# Mutations at the interface of a nanobody with a DUF433 protein

The starting design was a 122-residue nanobody (VHH) that could not be placed with confidence on its target, a bacterial DUF433 domain-containing protein. All structures and changes in binding described here came from computation, not experiment.

Target sequence: MELSHIPHEQSIIHKTPGICGGYACIRNTRIPVWTLVALRKQGATEQELLKNYPDLSLDDLTTVWGYYYNNKSEIDRAITEMDN

Starting nanobody: QVQLQESGGGLVQPGGSLRLSCAASGFYIYFFAHYWVRQAPEKGLEWVSTIRGISGRTYYKDSVKGRFTVSRDNAKNTLYLQMNSLKPEDAAQYYCARDNLSRINVDDVFYRGQGTQVTVSS

Backbone model:
Amino acid sequence: MELSHIPHEQSIIHKTPGICGGYACIRNTRIPVWTLVALRKQGATEQELLKNYPDLSLDDLTTVWGYYYNNKSEIDRAITEMDN
Amino acid sequence: QVQLQESGGGLVQPGGSLRLSCAASGFYIYFFAHYWVRQAPEKGLEWVSTIRGISGRTYYKDSVKGRFTVSRDNAKNTLYLQMNSLKPEDAAQYYCARDNLSRINVDDVFYRGQGTQVTVSS
């Protein structure tokens, strides 16, 4: 049997009322998943993201992309709502 | 590493205009929301305007709507506050501020510069 596994998204991606407007954020930061995805879609490189968000690691970005892949409609909606 | 440097303040007559600048370094302004805030003697910090990072949408305190315009030049990494029809009540030290997104539940959520003084006198 594989080791008991804490849900990766629960330990890494958080939705906390009153923080980030309740949107998913990476780890214990106020950096929303939707912001990182929106910047990436507009051409920001991972190097640029890490430079501007120095609290993040490449592993954090990998987690964010995985979250987006599995939660596309949530994040796409958040992008639309925050841009309006 | 994050630095914000305000400039462009000065003395103007009521009805005059000034353009404040906020030169940013250590980050791209497009990545963050920015705020203009001001502080007059014997008063607390007062929010004036917001410009969102990605969308560039702008928001203003009611008393400055139609008179003040916040803008930015992403290529120069600089934000601006165009202030028209200045009134004595607008006299204050003006600060450019940026969100600090590093820690959840930290109430000190802004970086800001040293400010630039706006004086309005007849």

Residues are numbered sequentially along each chain, not by an antibody scheme. Every mutation was in the nanobody, and each mutant was compared with the reference, the best design up to that point.

## Gly53→Leu

Gly53 in CDR2 had no assignable contacts in the uncertain starting complex. Leucine was predicted to improve binding greatly, and this mutant became the reference. The new side chain rested against target Trp34, probably supplying a hydrophobic anchor that glycine could not.

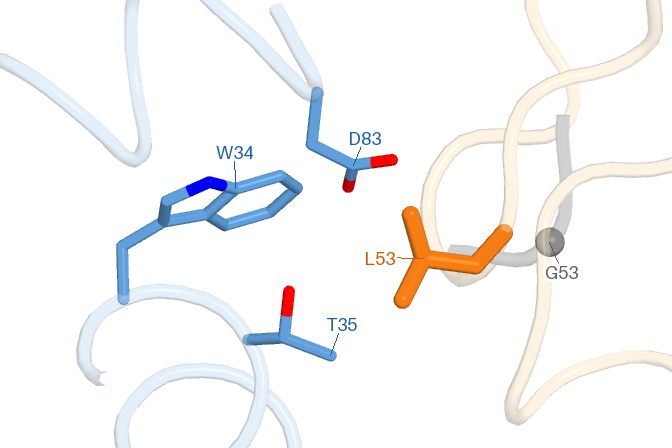
Gly53→Leu, with the old residue in gray, the new in orange, and target Trp34, Thr35 and Asp83 in blue. The close-ups each come from a single predicted structure, whose polar contacts are dashed; the text goes by what most predictions agree on, which may be fewer bonds.

## Ser102→Phe

Ser102 in CDR3 shared a backbone hydrogen bond with target Arg30. Phenylalanine was predicted to impair binding severely. No reliable pose remained, suggesting that the loop could not accommodate a bulky ring here.

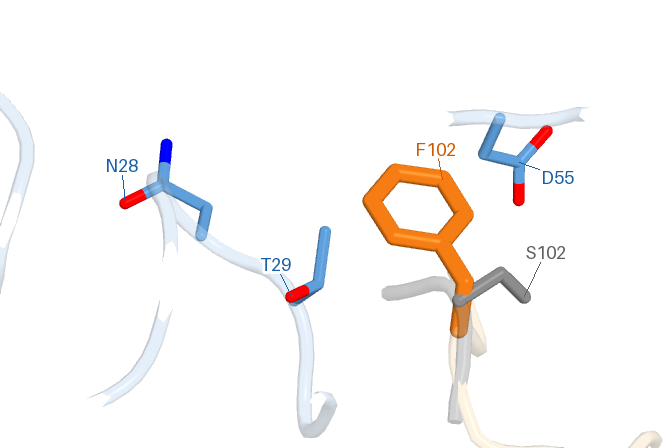
Ser102→Phe beside target Asn28, Thr29 and Asp55.

## Ser55→Thr and Arg57→His

In CDR2, Ser55 formed a hydrogen-bond network with target Asp83, while Arg57 lay against target Asn84. Together, the mutations were predicted to impair binding. His57 kept the Asn84 contact and bonded to the Asp83 backbone, but Thr55 only packed against Asp83, and nanobody Ile54 lost its backbone bond to that residue. The disrupted network was a plausible cause, although neither mutation was tested alone.

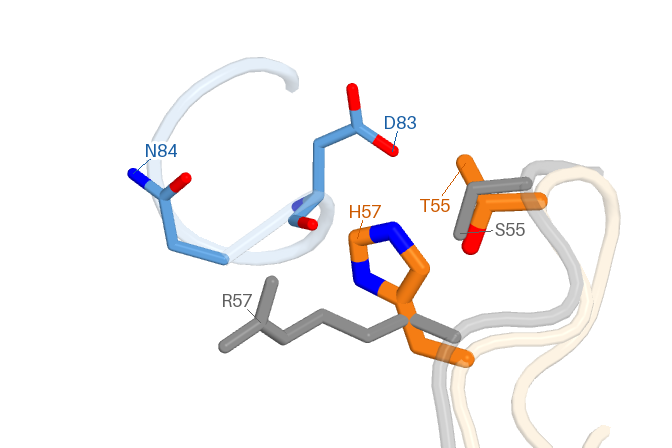
Ser55→Thr and Arg57→His with target Asp83 and Asn84.

## Arg52→Lys

Arg52 in CDR2 contacted target Met82 and Asp83 and hydrogen-bonded to the Met82 backbone. Lysine, predicted to improve binding, was carried forward. It preserved the bond and the Asp83 contact, while nanobody Tyr59 gained packing against target Asn84. The slimmer cation may have let its neighbours settle closer.

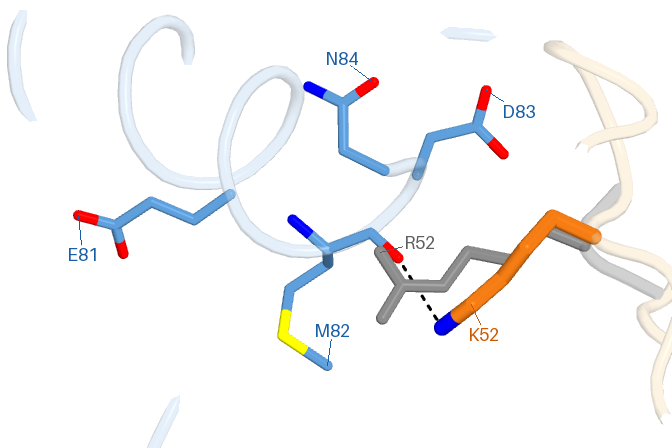
Arg52→Lys near target Glu81, Met82, Asp83 and Asn84.

## Ile54→Asn

Ile54 in CDR2 sat against Ala38, Leu39 and Gln42 of a target helix, with its backbone bonded to target Asp83. The prediction for asparagine was greatly impaired binding. It added a hydrogen bond to Asp83 but left the helix, and nanobody Ser102 lost a bond to target Asp55. A polar contact apparently could not replace the hydrophobic packing.

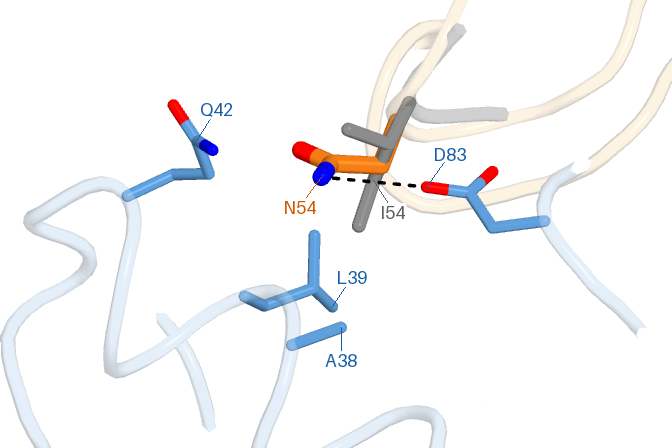
Ile54→Asn among target Ala38, Leu39, Gln42 and Asp83.

## Phe27→Thr and Ile54→Tyr

Phe27 in CDR1 only grazed target Asn52, whereas Ile54 bridged the target's helix and Asp83. This pair was predicted to impair binding sharply. Thr27 remained peripheral; Tyr54 contacted target Ala38, Gln42, Ile79 and Asp83, but lost Leu39 and the backbone bond. A poorly fitting ring seemed the likelier cause, though it was not isolated.

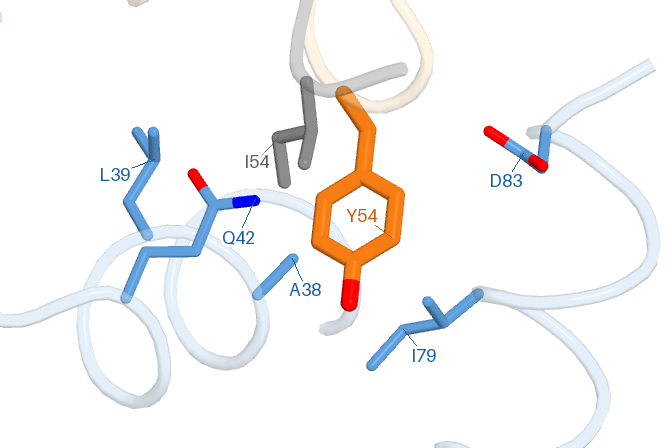
Ile54→Tyr with target Ala38, Leu39, Gln42, Ile79 and Asp83.

## Phe31→Glu and Asn100→Tyr

Phe31 in CDR1 nestled among target Leu39, Ala44, Glu48, Leu49 and Asn52, its backbone bonded to target Tyr53. Asn100 in CDR3 brushed target Arg30. The double mutation was predicted to impair binding severely, and the complex lost its defined pose. A carboxylate probably suited this largely nonpolar site beside Glu48 poorly, although Tyr100 may have contributed.

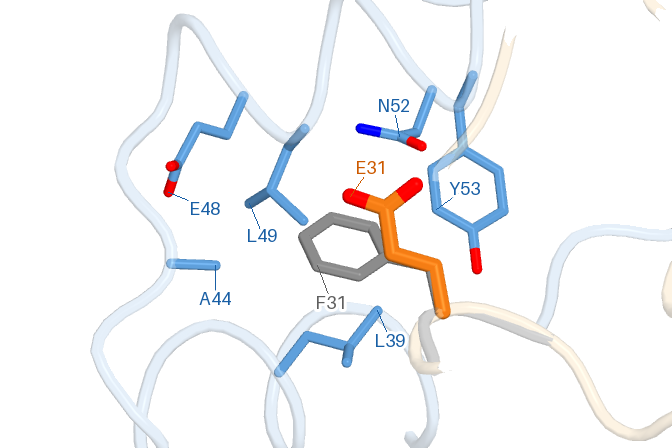
Phe31→Glu, laid onto the earlier design's pose, among target Leu39, Ala44, Glu48, Leu49, Asn52 and Tyr53.

## Phe27→Leu and Leu101→Gln

Phe27 scarcely reached target Asn52, while Leu101 in CDR3 packed against target Arg30 and Ile31 and paired with the Arg30 backbone. A large impairment of binding was predicted. The contacts did not explain it: Gln101 retained those of leucine, Leu27 packed against Asn52, and nanobody Leu53 gained target Thr35. Burying a polar amide beside Ile31 was one possible cost.

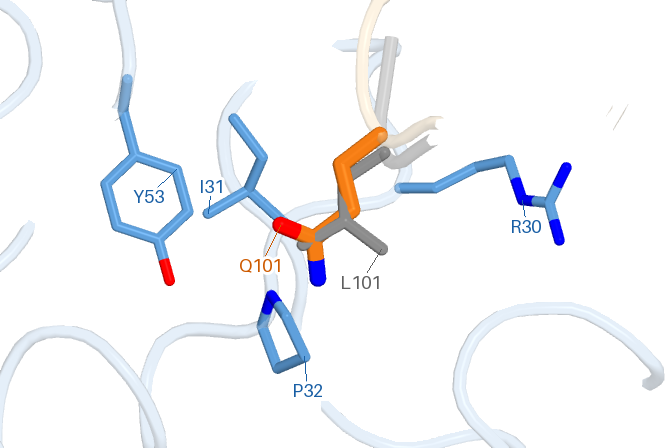
Leu101→Gln near target Arg30, Ile31, Pro32 and Tyr53.

## Ser102→Arg and Arg103→Asn

In the reference, Ser102 hydrogen-bonded to target Asp55, and Arg103 skimmed target Asn28, Thr29 and Arg30. Replacing both was predicted to impair binding. Yet Arg102 formed a salt bridge with Asp55, and both new residues made backbone bonds to Arg30. These gains left the result unexplained, although position 102 may favour a small residue.

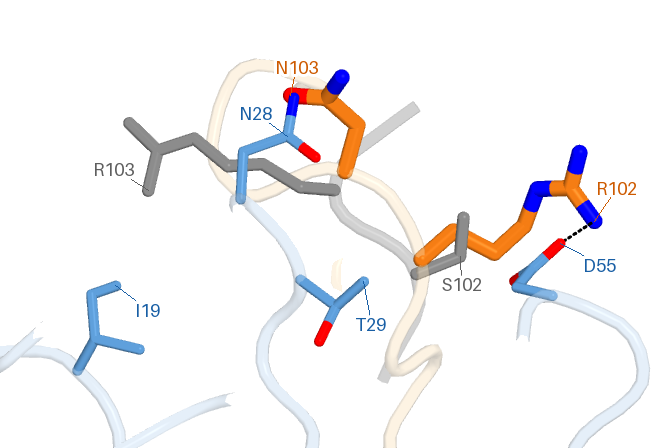
Ser102→Arg and Arg103→Asn with target Ile19, Asn28, Thr29 and Asp55.

## Tyr30→Ser and Val109→Arg

Tyr30 in CDR1 lightly touched target Leu39, as Val109 in CDR3 did target Arg30. The mutations were predicted to improve binding, and both entered the reference. Ser30 stayed marginal, Arg109 packed against Arg30 despite their like charges, and nanobody Arg57 lost its packing against target Asn84. The added contact may have outweighed the repulsion, but the gain could not be assigned to either mutation.

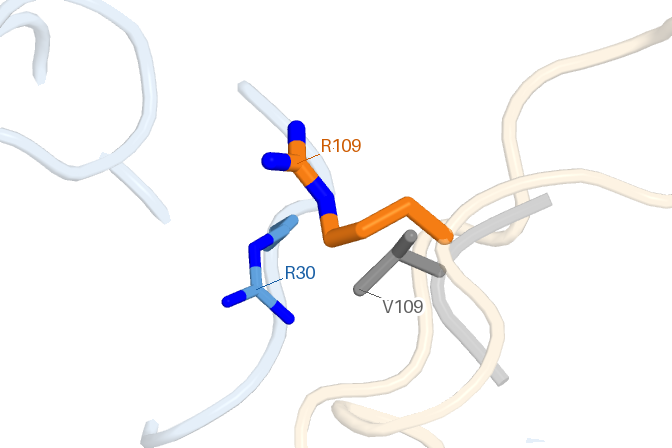
Val109→Arg beside target Arg30.

## Phe32→Tyr and Arg57→Asn

Phe32 in CDR1 lay against target Asn52 and Tyr53, and Arg57 hydrogen-bonded to target Asn84. Binding was predicted to be strongly impaired in this mutant. Tyr32 kept Tyr53 but exchanged packing against Asn52 for a bond to its backbone. Asn57 hardly reached target Asp83 or Asn84, and nanobody Leu53 lost target Leu39. Either the added hydroxyl or the shortened side chain could have been responsible.

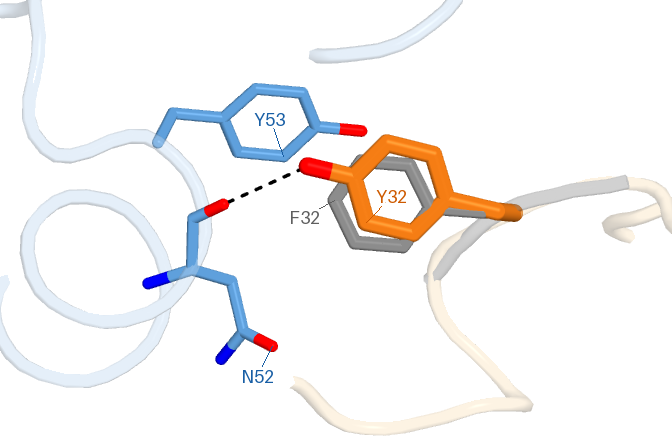
Phe32→Tyr with target Asn52 and Tyr53.

## Phe31→Asn

Phe31, seated among target Leu39, Ala44, Glu48, Leu49 and Asn52, was here mutated alone. Asparagine was predicted to impair binding greatly. The nanobody could no longer be placed reliably, suggesting that the large hydrophobic ring anchored the complex.

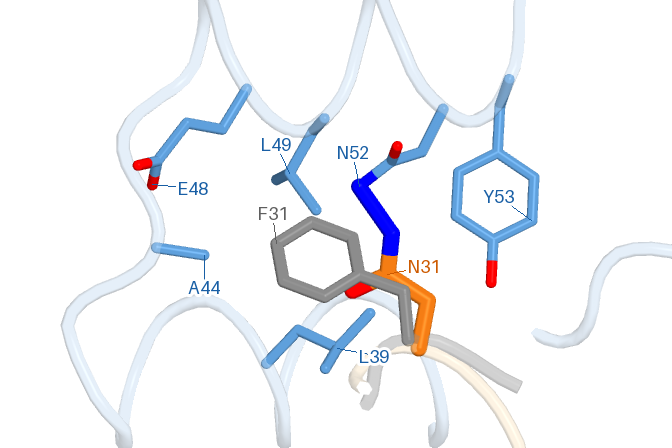
Phe31→Asn among target Leu39, Ala44, Glu48, Leu49, Asn52 and Tyr53.

## Ala33→Asn and Arg103→Thr

Ala33 in CDR1 had no persistent target contact, and Arg103 only skirted target Asn28, Thr29 and Arg30. This combination was predicted to improve binding and became the reference. Asn33 grazed target Asp83, Thr103 remained as peripheral as arginine, and nanobody Phe31 gained packing against target Tyr53. The benefit may have been indirect, through loop adjustments from either mutation.

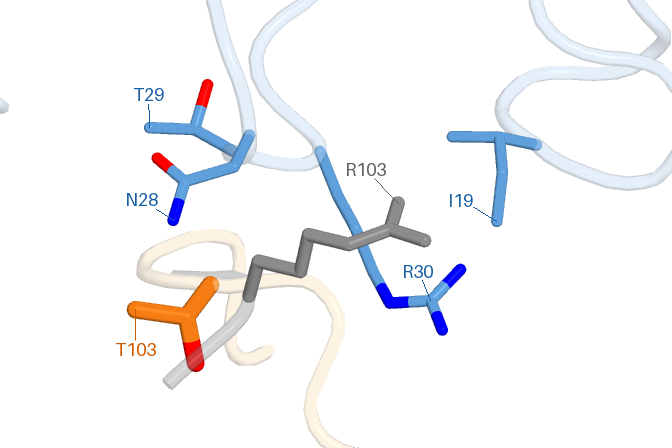
Arg103→Thr near target Ile19, Asn28, Thr29 and Arg30.

## Thr103→Leu

Thr103 made only glancing contact with target Asn28, Thr29 and Arg30. Leucine left predicted binding essentially unchanged, so threonine was retained. Leu103 merely brushed Asn28 and Thr29, and probably found little surface to bury.

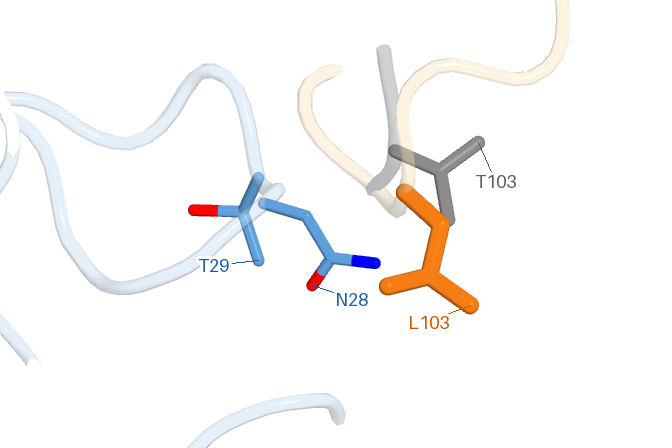
Thr103→Leu beside target Asn28 and Thr29.

## Phe31→Leu and Ile104→Thr

Phe31 filled its site, now including target Tyr53, while Ile104 in CDR3 contacted target Ile19 and Asn28 and paired with the Asn28 backbone. The two mutations were predicted to impair binding markedly. Leu31 kept its backbone bond but packed only against target Leu39 and Asn52, and Thr104 retained only Ile19. Nanobody Leu53 also lost target Trp34. New backbone bonds from nanobody Ile54 to target Gln42 and nanobody Asn100 to target Arg30 apparently could not offset these losses.

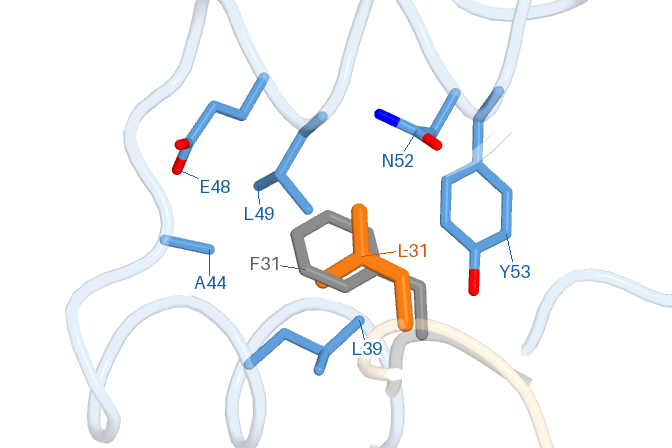
Phe31→Leu among target Leu39, Ala44, Glu48, Leu49, Asn52 and Tyr53.

## Phe32→Trp and Leu101→Lys

Phe32 rested on target Asn52 and Tyr53, and Leu101 on target Arg30 and Ile31. For this mutant, severely impaired binding was predicted. Trp32 kept only Tyr53, and Lys101 lost Ile31 and the backbone bond to Arg30. Nanobody Phe31 ceased packing against Tyr53, as did nanobody Leu53 against target Trp34 and Leu39. Added bulk, added charge or both may have unsettled all three loops.

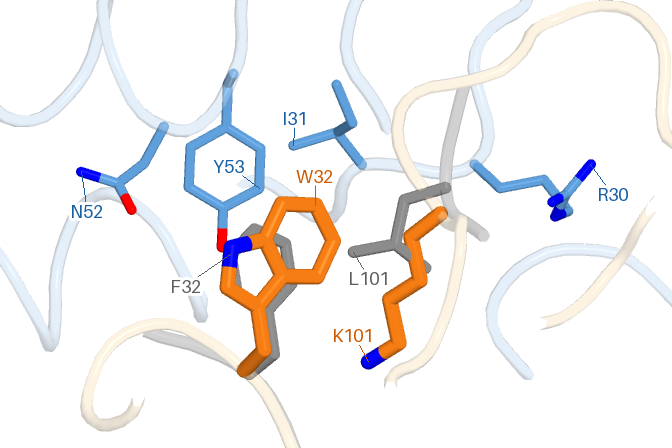
Leu101→Lys and Phe32→Trp with target Arg30, Ile31, Asn52 and Tyr53.

## The final design and the target's preferences

The best design carried Tyr30→Ser, Ala33→Asn, Arg52→Lys, Gly53→Leu, Arg103→Thr and Val109→Arg. Together they were predicted to improve binding greatly over the start, with a confidently modelled interface.

Final nanobody: QVQLQESGGGLVQPGGSLRLSCAASGFYISFFNHYWVRQAPEKGLEWVSTIKLISGRTYYKDSVKGRFTVSRDNAKNTLYLQMNSLKPEDAAQYYCARDNLSTINVDDRFYRGQGTQVTVSS

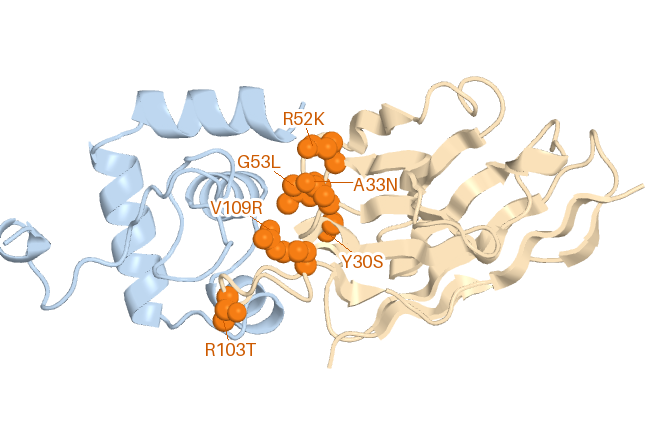
The final complex, with the target in pale blue, the nanobody in pale orange, and side chains differing from the start as orange spheres.

The predictions favoured hydrophobic nanobody residues against the target's helices: phenylalanine at 31, leucine at 53 and isoleucine at 54, each supported by a single mutation. Paired mutations suggested, less securely, keeping Phe32, Leu101 and Ile104, the last two combining packing with backbone bonds to a target loop. Nanobody Tyr28 also engaged target Glu48 and Asn52 but was never varied.

Around this core, the favoured design offered polar groups: nanobody Lys52, Ser55, Arg57 and Tyr59 bonded to target Met82 through Asn84, and the small Ser102 to target Asp55. Position 103 accepted threonine or leucine. The predictions disfavoured polar replacements at 31 or 54 and a bulky ring at 102 and, more tentatively, larger rings at 32 or polar side chains at 101. Extra hydrogen bonds did not appear to repay the loss of well-fitted hydrophobic packing.